Engineer: The target is bacterial 3-dehydroquinate dehydratase: MKDKIYIINGPNLNKLGTREPDKYGSLNLQEIEDMCKNKCDQLNLSCVFFQSNIEGEIVNKIHDAIDENIKAIIINAAAYTHTSIAILDALKMFQGIVIEVHITNIHSREEFRHHSFISKVAQGVIAGFGEESYLMAIDYLYKLNNKKV

The starting minibinder is: NPLFDGVTIHIFIEDDKLVIELYDPDGNLLFLIEFEAPPETAPTGLSLYTDSNGNHVAELRDRNGNTAALAFKSKVIIRER

Predicted complex (target, then binder):
Amino acid sequence: MKDKIYIINGPNLNKLGTREPDKYGSLNLQEIEDMCKNKCDQLNLSCVFFQSNIEGEIVNKIHDAIDENIKAIIINAAAYTHTSIAILDALKMFQGIVIEVHITNIHSREEFRHHSFISKVAQGVIAGFGEESYLMAIDYLYKLNNKKV
Amino acid sequence: NPLFDGVTIHIFIEDDKLVIELYDPDGNLLFLIEFEAPPETAPTGLSLYTDSNGNHVAELRDRNGNTAALAFKSKVIIRER
Repeated sequence: MKDKIYIINGPNLNKLGTREPDKYGSLNLQEIEDMCKNKCDQLNLSCVFFQSNIEGEIVNKIHDAIDENIKAIIINAAAYTHTSIAILDALKMFQGIVIEVHITNIHSREEFRHHSFISKVAQGVIAGFGEESYLMAIDYLYKLNNKKV
Repeated sequence: NPLFDGVTIHIFIEDDKLVIELYDPDGNLLFLIEFEAPPETAPTGLSLYTDSNGNHVAELRDRNGNTAALAFKSKVIIRER
């Protein structure tokens, strides 16, 4: 039986990489999902990959992880990172490991850097490595699970 | 929080690659990631600080002002070569 992780994505990430223009450089969310699932398969992990623009649906997905006794959540809450006490409170009820990830690190020295609700409960934050942020989180969780006591 | 205290991060550039290594408190390598970082795209700055949530932050910056960060309850060690 494979261990299962949840990868939860917040608002607007479904529009990531709307092809433009000339450069690309950024992947769309489907490509990130495929990379995450391939990585999980290589590590003999099962992966639930979810995205919503709706705060309450993200809260409910965290409740699903609690009800399924999932051991880890990787979360990119996007804008809700800075605004959602509801997601924070749901994550506080989750007994497993939370890793916060971001594709970009738009932390200027302004307010965003001081307003992450997710990092209050996250064990770690990986931001600004593009899609690698997700893959690094998966590797970290895998290695923690295989760490000797 | 005992189980995960003391994770150590090594960040360095070697042979035009940005290398990030994560170690547990016993010195075992948890993961290693390499990015191509020729002089044109290599990070030009590294900032180390503690954020308001008590995380130890390693923030990388490139010549274009793009940033990337790792934040953990861990000590960050910078290794040259």

Analyst: All structures and binding outcomes here are computed, and none is measured.

Engineer: Are leucines in place of the binder's Ile20 and Ala37 likely to strengthen binding?

Analyst: Yes, a large gain is predicted, and this variant becomes the parent. Leu37 reaches target Phe129 from a loop where alanine has no steady contact, while position 20 gives up that ring. Binder Leu18 also meets Phe129 as binder Phe35 leaves it, and binder Phe31 and Ile33 trade target Met136 for Leu144 and Lys143, respectively. The hydrophobic face seems to fit better, but this step cannot separate the two substitutions.

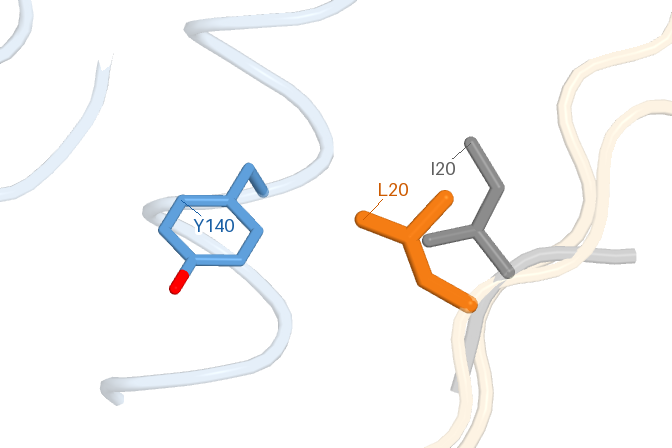
Leucine in place of Ile20 near target Tyr140, with the old binder laid onto the new pose, the old side chain gray, the new one orange and the target blue. The close-ups each come from a single predicted structure, whose polar contacts are dashed; some don't hold up in repeat predictions, and the text doesn't count them.

Engineer: Choose one label for proline in place of Ser52: beneficial, detrimental, or neutral.

Analyst: Neutral, by prediction, so the parent stays. This loop serine only grazes target His115, and proline makes no steady contact, so there seems little to lose.

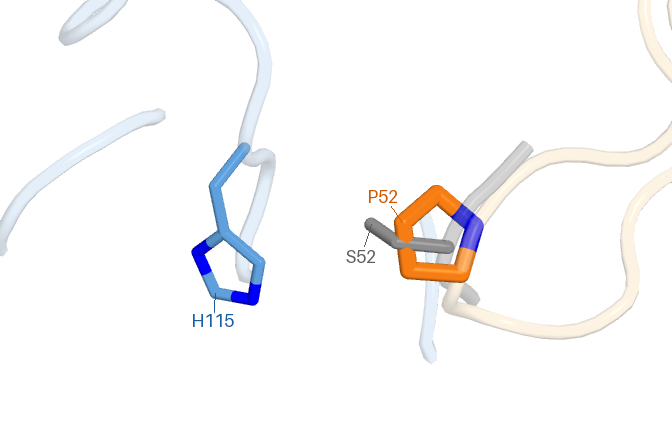
Proline in place of Ser52, with target His115.

Engineer: Does serine in place of Leu37 reduce the binder's affinity?

Analyst: Yes, it sharply reduces predicted affinity, and leucine stays. Small, polar serine loses the packing against target Phe129, suggesting that a sizeable hydrophobic side chain matters here.

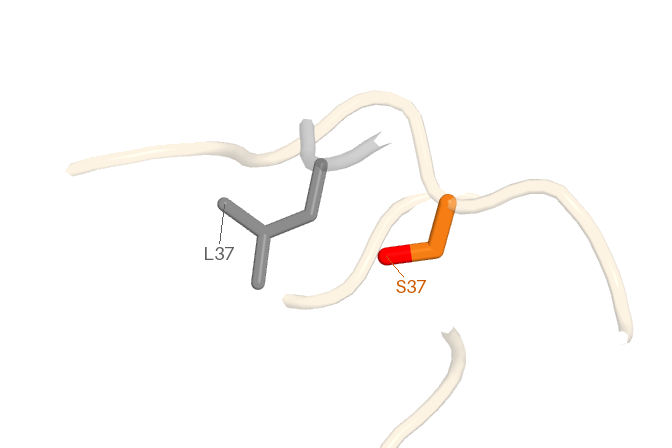
Serine in place of Leu37, with the old binder laid onto the new pose.

Engineer: Is the variant with valine in place of Ala69 and arginine in place of Lys73 a stronger binder?

Analyst: No, it is expected to bind about as well, and neither is kept. Both positions retain their backbone pairing with the target. Valine adds packing against target Ala127, while arginine loses lysine's hydrogen bond to the target Ser119 backbone. The effects could be small or could cancel.

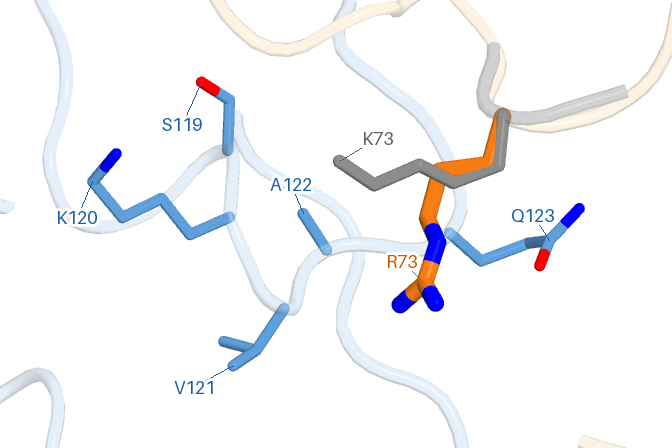
Arginine in place of Lys73, with target Ser119 through Gln123.

Engineer: Quick sanity check on aspartate in place of Leu70: gain, loss, or wash?

Analyst: A large predicted loss, so the parent stands. Leu70, on the binder's sixth strand, rests against target Ile126 and Phe129. With aspartate, the binder cannot be placed reliably, probably because burying a charge in that hydrophobic patch is costly.

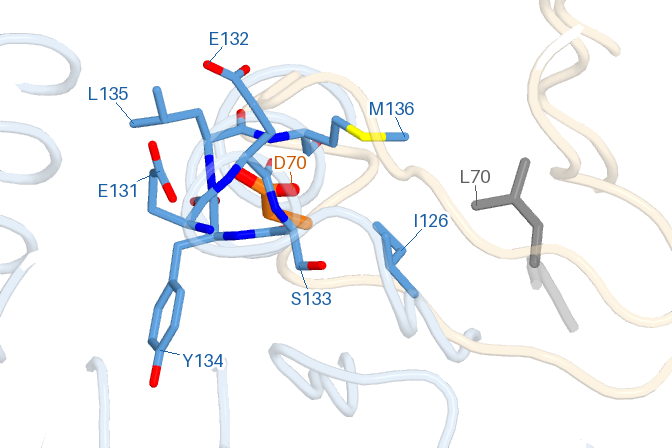
Aspartate in place of Leu70, laid onto the parent's pose, with target Ile126 and Glu131 through Met136.

Engineer: Is glutamate in place of Leu32 likely to strengthen binding?

Analyst: Yes, it is predicted to, and this becomes the parent. Either residue on the third strand only brushes target Lys143, while binder Leu20 gains packing against target Tyr140. Attraction between glutamate and the lysine may help, though no salt bridge is evident.

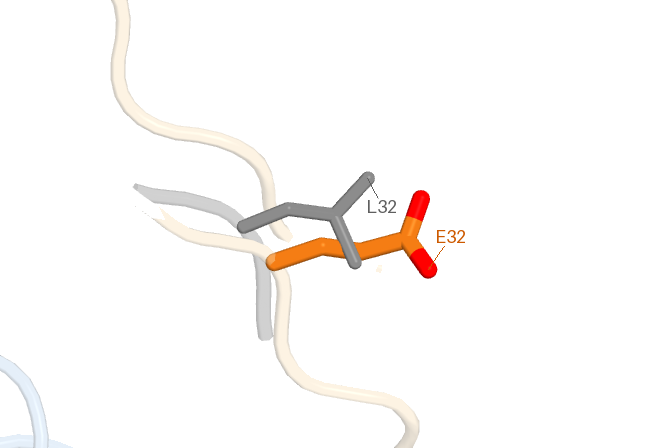
Glutamate in place of Leu32, with no target residue close enough to draw.

Engineer: Which label fits tyrosine in place of Ala71: beneficial, detrimental, or neutral?

Analyst: Strongly detrimental in the prediction, so alanine stays. Both residues pair with the backbone of target Val125 and pack against that residue, and tyrosine adds packing and a hydrogen bond to target His107. However, binder Asn55 loses its bond to target Ser119, and binder Phe72 leaves target Gly124 and Tyr140. The bulky ring probably disturbs how the sixth strand sits.

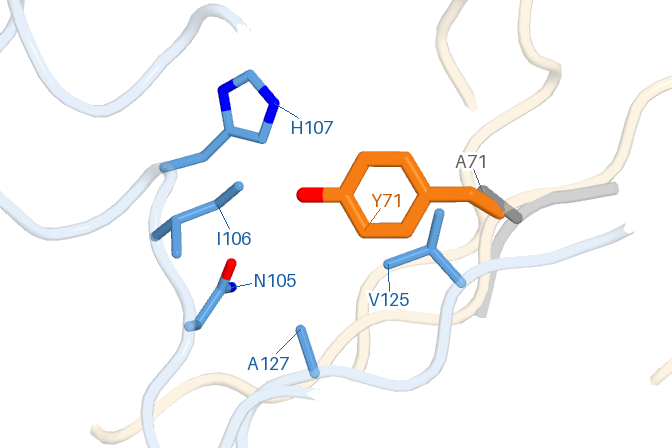
Tyrosine in place of Ala71, with target residues including His107 and Val125.

Engineer: Does methionine in place of Leu70 reduce affinity?

Analyst: No, predicted affinity is about the same, and the parent stays. Methionine keeps target Ile126 and Phe129 and also reaches Met136, while binder Lys73 adds packing against target Gln123. Hydrophobic character seems to matter more here than exact shape.

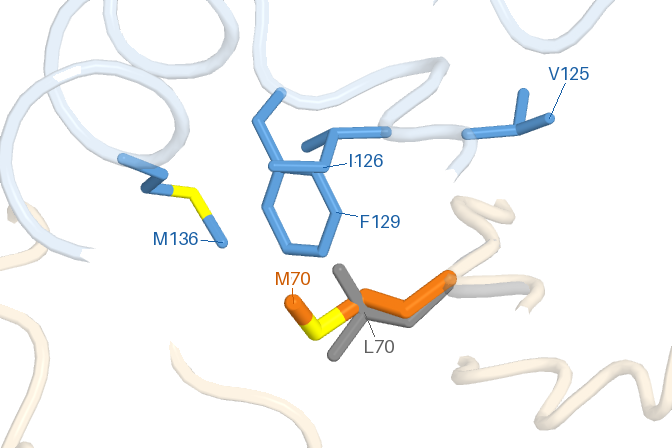
Methionine in place of Leu70, with target Val125, Ile126, Phe129 and Met136.

Engineer: Does valine in place of Ala71 make a stronger binder?

Analyst: No, it is modelled as much weaker and is dropped. Its contacts with target Val125 persist, but binder Ile33, Asn55 and Phe72 lose target Tyr140, Ser119 and Gly124, respectively. As tyrosine causes similar losses, this position probably has room only for a small side chain.

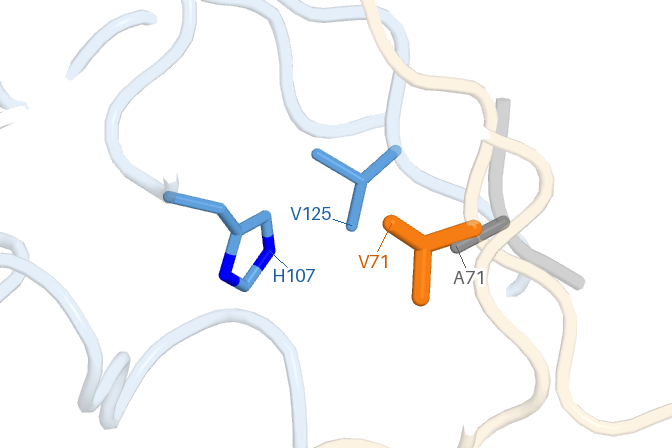
Valine in place of Ala71, with target His107 and Val125.

Engineer: Glutamine in place of Phe72: gain, loss, or wash?

Analyst: A heavy computed loss, so phenylalanine stays. Phe72 lies against target Gly124 and Tyr140, and the glutamine variant has no dependable binding arrangement. A flexible polar amide presumably cannot replace a flat ring covering glycine and meeting another aromatic residue.

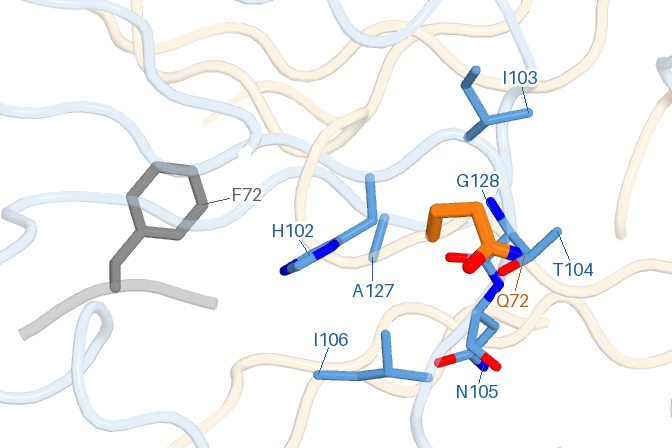
Glutamine in place of Phe72, laid onto the parent's pose, with target His102 through Ile106, Ala127 and Gly128.

Engineer: Is valine in place of Asn55 likely to strengthen binding?

Analyst: No, it is predicted to weaken it, and the parent stands. From the fifth strand, Asn55 hydrogen-bonds to the backbone of target Ser119, which valine's side chain cannot do. Binder Asn53 also loses its bond to target Ser116, and binder Lys73 loses those to target Ser119 and Gln123, despite new packing against target Lys120. Asn55 appears to support a polar network.

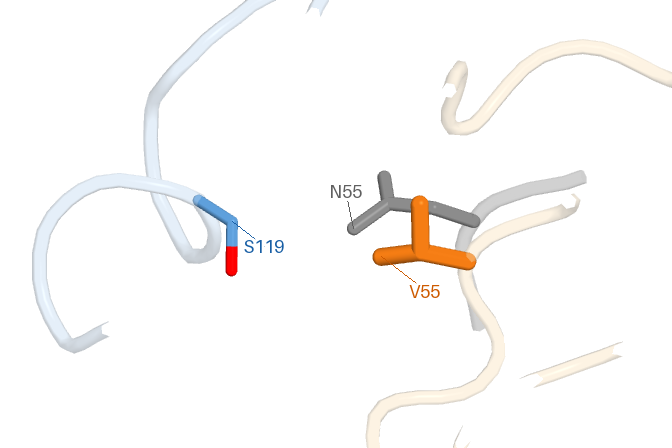
Valine in place of Asn55, with target Ser119.

Engineer: Choose a label for tyrosine in place of Ile33 together with leucine in place of Asn55: beneficial, detrimental, or neutral.

Analyst: Detrimental, by a wide predicted margin, so neither is kept. Ile33 contacts target Asp139, Tyr140 and Lys143, whereas tyrosine retains only Asp139. Leu55 merely skims target Ser119 and Val125, and binder positions 53, 55 and 73 all lose hydrogen bonds to that serine. Binder Phe72 also leaves target Gly124. New bonds from binder Glu32 and Glu59 to target Lys143 and Asn105 apparently do not compensate. Neither substitution can be blamed alone.

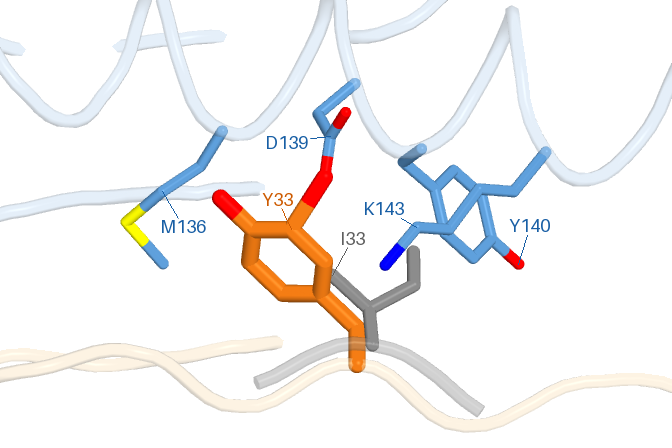
Tyrosine in place of Ile33, with target Met136, Asp139, Tyr140 and Lys143.

Engineer: Does leucine in place of Asp62 reduce affinity?

Analyst: No, it raises predicted affinity, and this becomes the parent. The aspartate, on the fifth strand, has no lasting target contact, while leucine lightly touches target Gly128 and Phe129. Removing a charge beside that hydrophobic patch may help, but such faint contacts do not fully explain the gain.

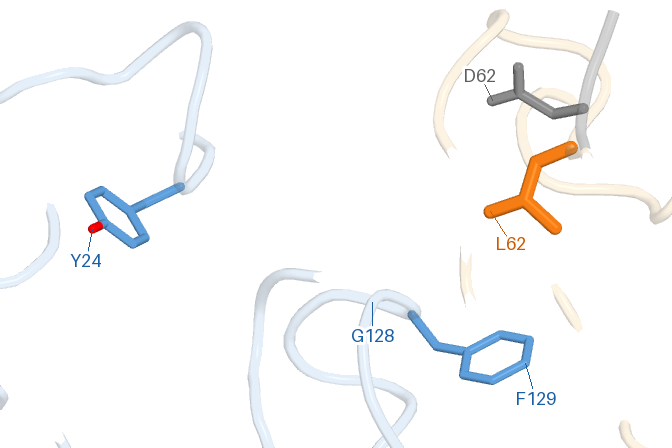
Leucine in place of Asp62, with target Tyr24, Gly128 and Phe129.

Engineer: Is the variant with serine in place of Leu30 a stronger binder?

Analyst: No, it is predicted to bind about as well, so leucine stays. Both residues sit against target Lys147, suggesting that this third-strand contact does not need a large hydrophobic side chain.

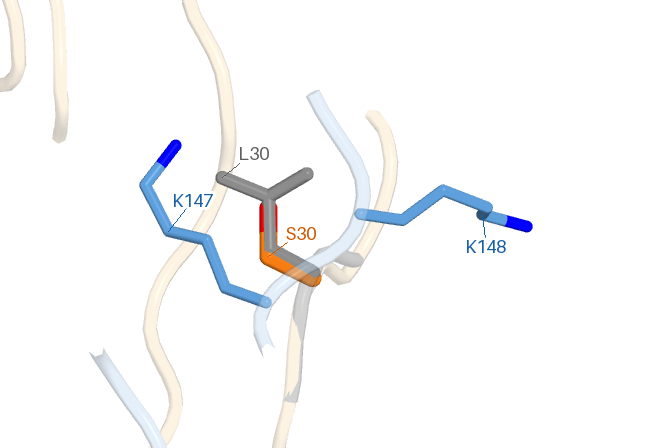
Serine in place of Leu30, with target Lys147 and Lys148.

Engineer: Quick check on glutamine in place of Phe72, now that the parent carries Leu62: gain, loss, or wash?

Analyst: Again a large predicted loss, and it is not kept. Without the ring against target Gly124 and Tyr140, the binder's placement is uncertain. Leu62 apparently cannot make up for it.

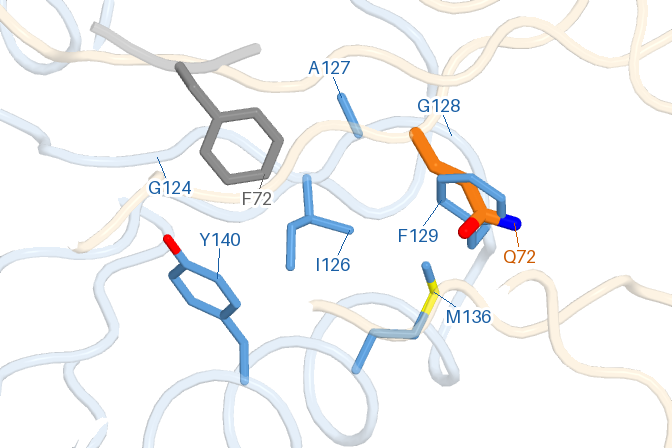
Glutamine in place of Phe72, laid onto the parent's pose, with target residues including Gly124, Ile126 and Tyr140.

Engineer: Is leucine in place of Ala69 likely to strengthen binding?

Analyst: No, it is expected to be neutral, and the parent stays. Leucine preserves the backbone bond to target Ala127 and adds packing against target His107, Val125 and Ala127. As with valine here, extra packing brings no evident benefit, so the backbone probably does the work.

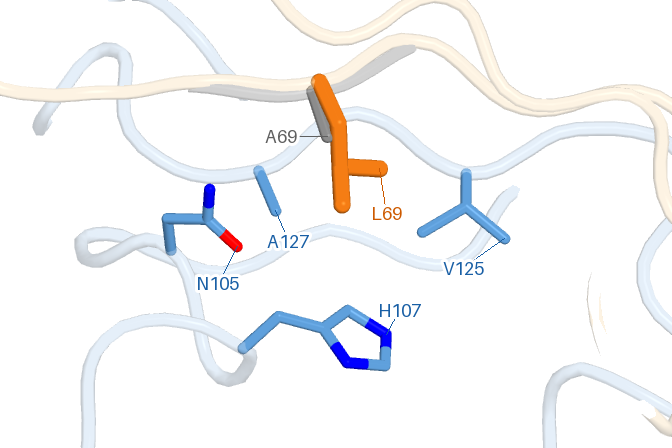
Leucine in place of Ala69, with target Asn105, His107, Val125 and Ala127.

Engineer: Which design ranks best overall?

Analyst: The one with leucines in place of Ile20, Ala37 and Asp62, and glutamate in place of Leu32. It is predicted to bind far better than the start, with a confidently modelled interface: NPLFDGVTIHIFIEDDKLVLELYDPDGNLLFEIEFELPPETAPTGLSLYTDSNGNHVAELRLRNGNTAALAFKSKVIIRER

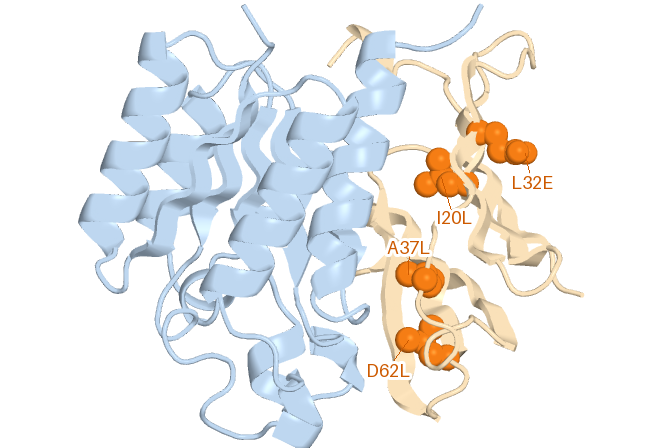
The final complex, with the target pale blue, the binder pale orange and side chains that differ from the start as orange spheres.

Engineer: What does this target want from a binder?

Analyst: The predictions favor a strand whose positions 69 and 71 pair with the backbone of target Ala127 and Val125. Position 69 tolerates larger side chains, but 71 should stay small. That strand also calls for leucine or methionine at 70, against target Ile126 and Phe129, and phenylalanine at 72, against target Gly124 and Tyr140.

Around it, they favor binder Leu37 against target Phe129, and binder Asn55 bonded to the target Ser119 backbone. Binder Leu20, Phe31 and Ile33 cover target Tyr140, though their separate contributions are unresolved. At the margins, glutamate is preferred at binder position 32 and leucine at 62. The predictions argue against polar replacements at 37, 70 or 72, bulk at 71, and hydrophobic residues at 55.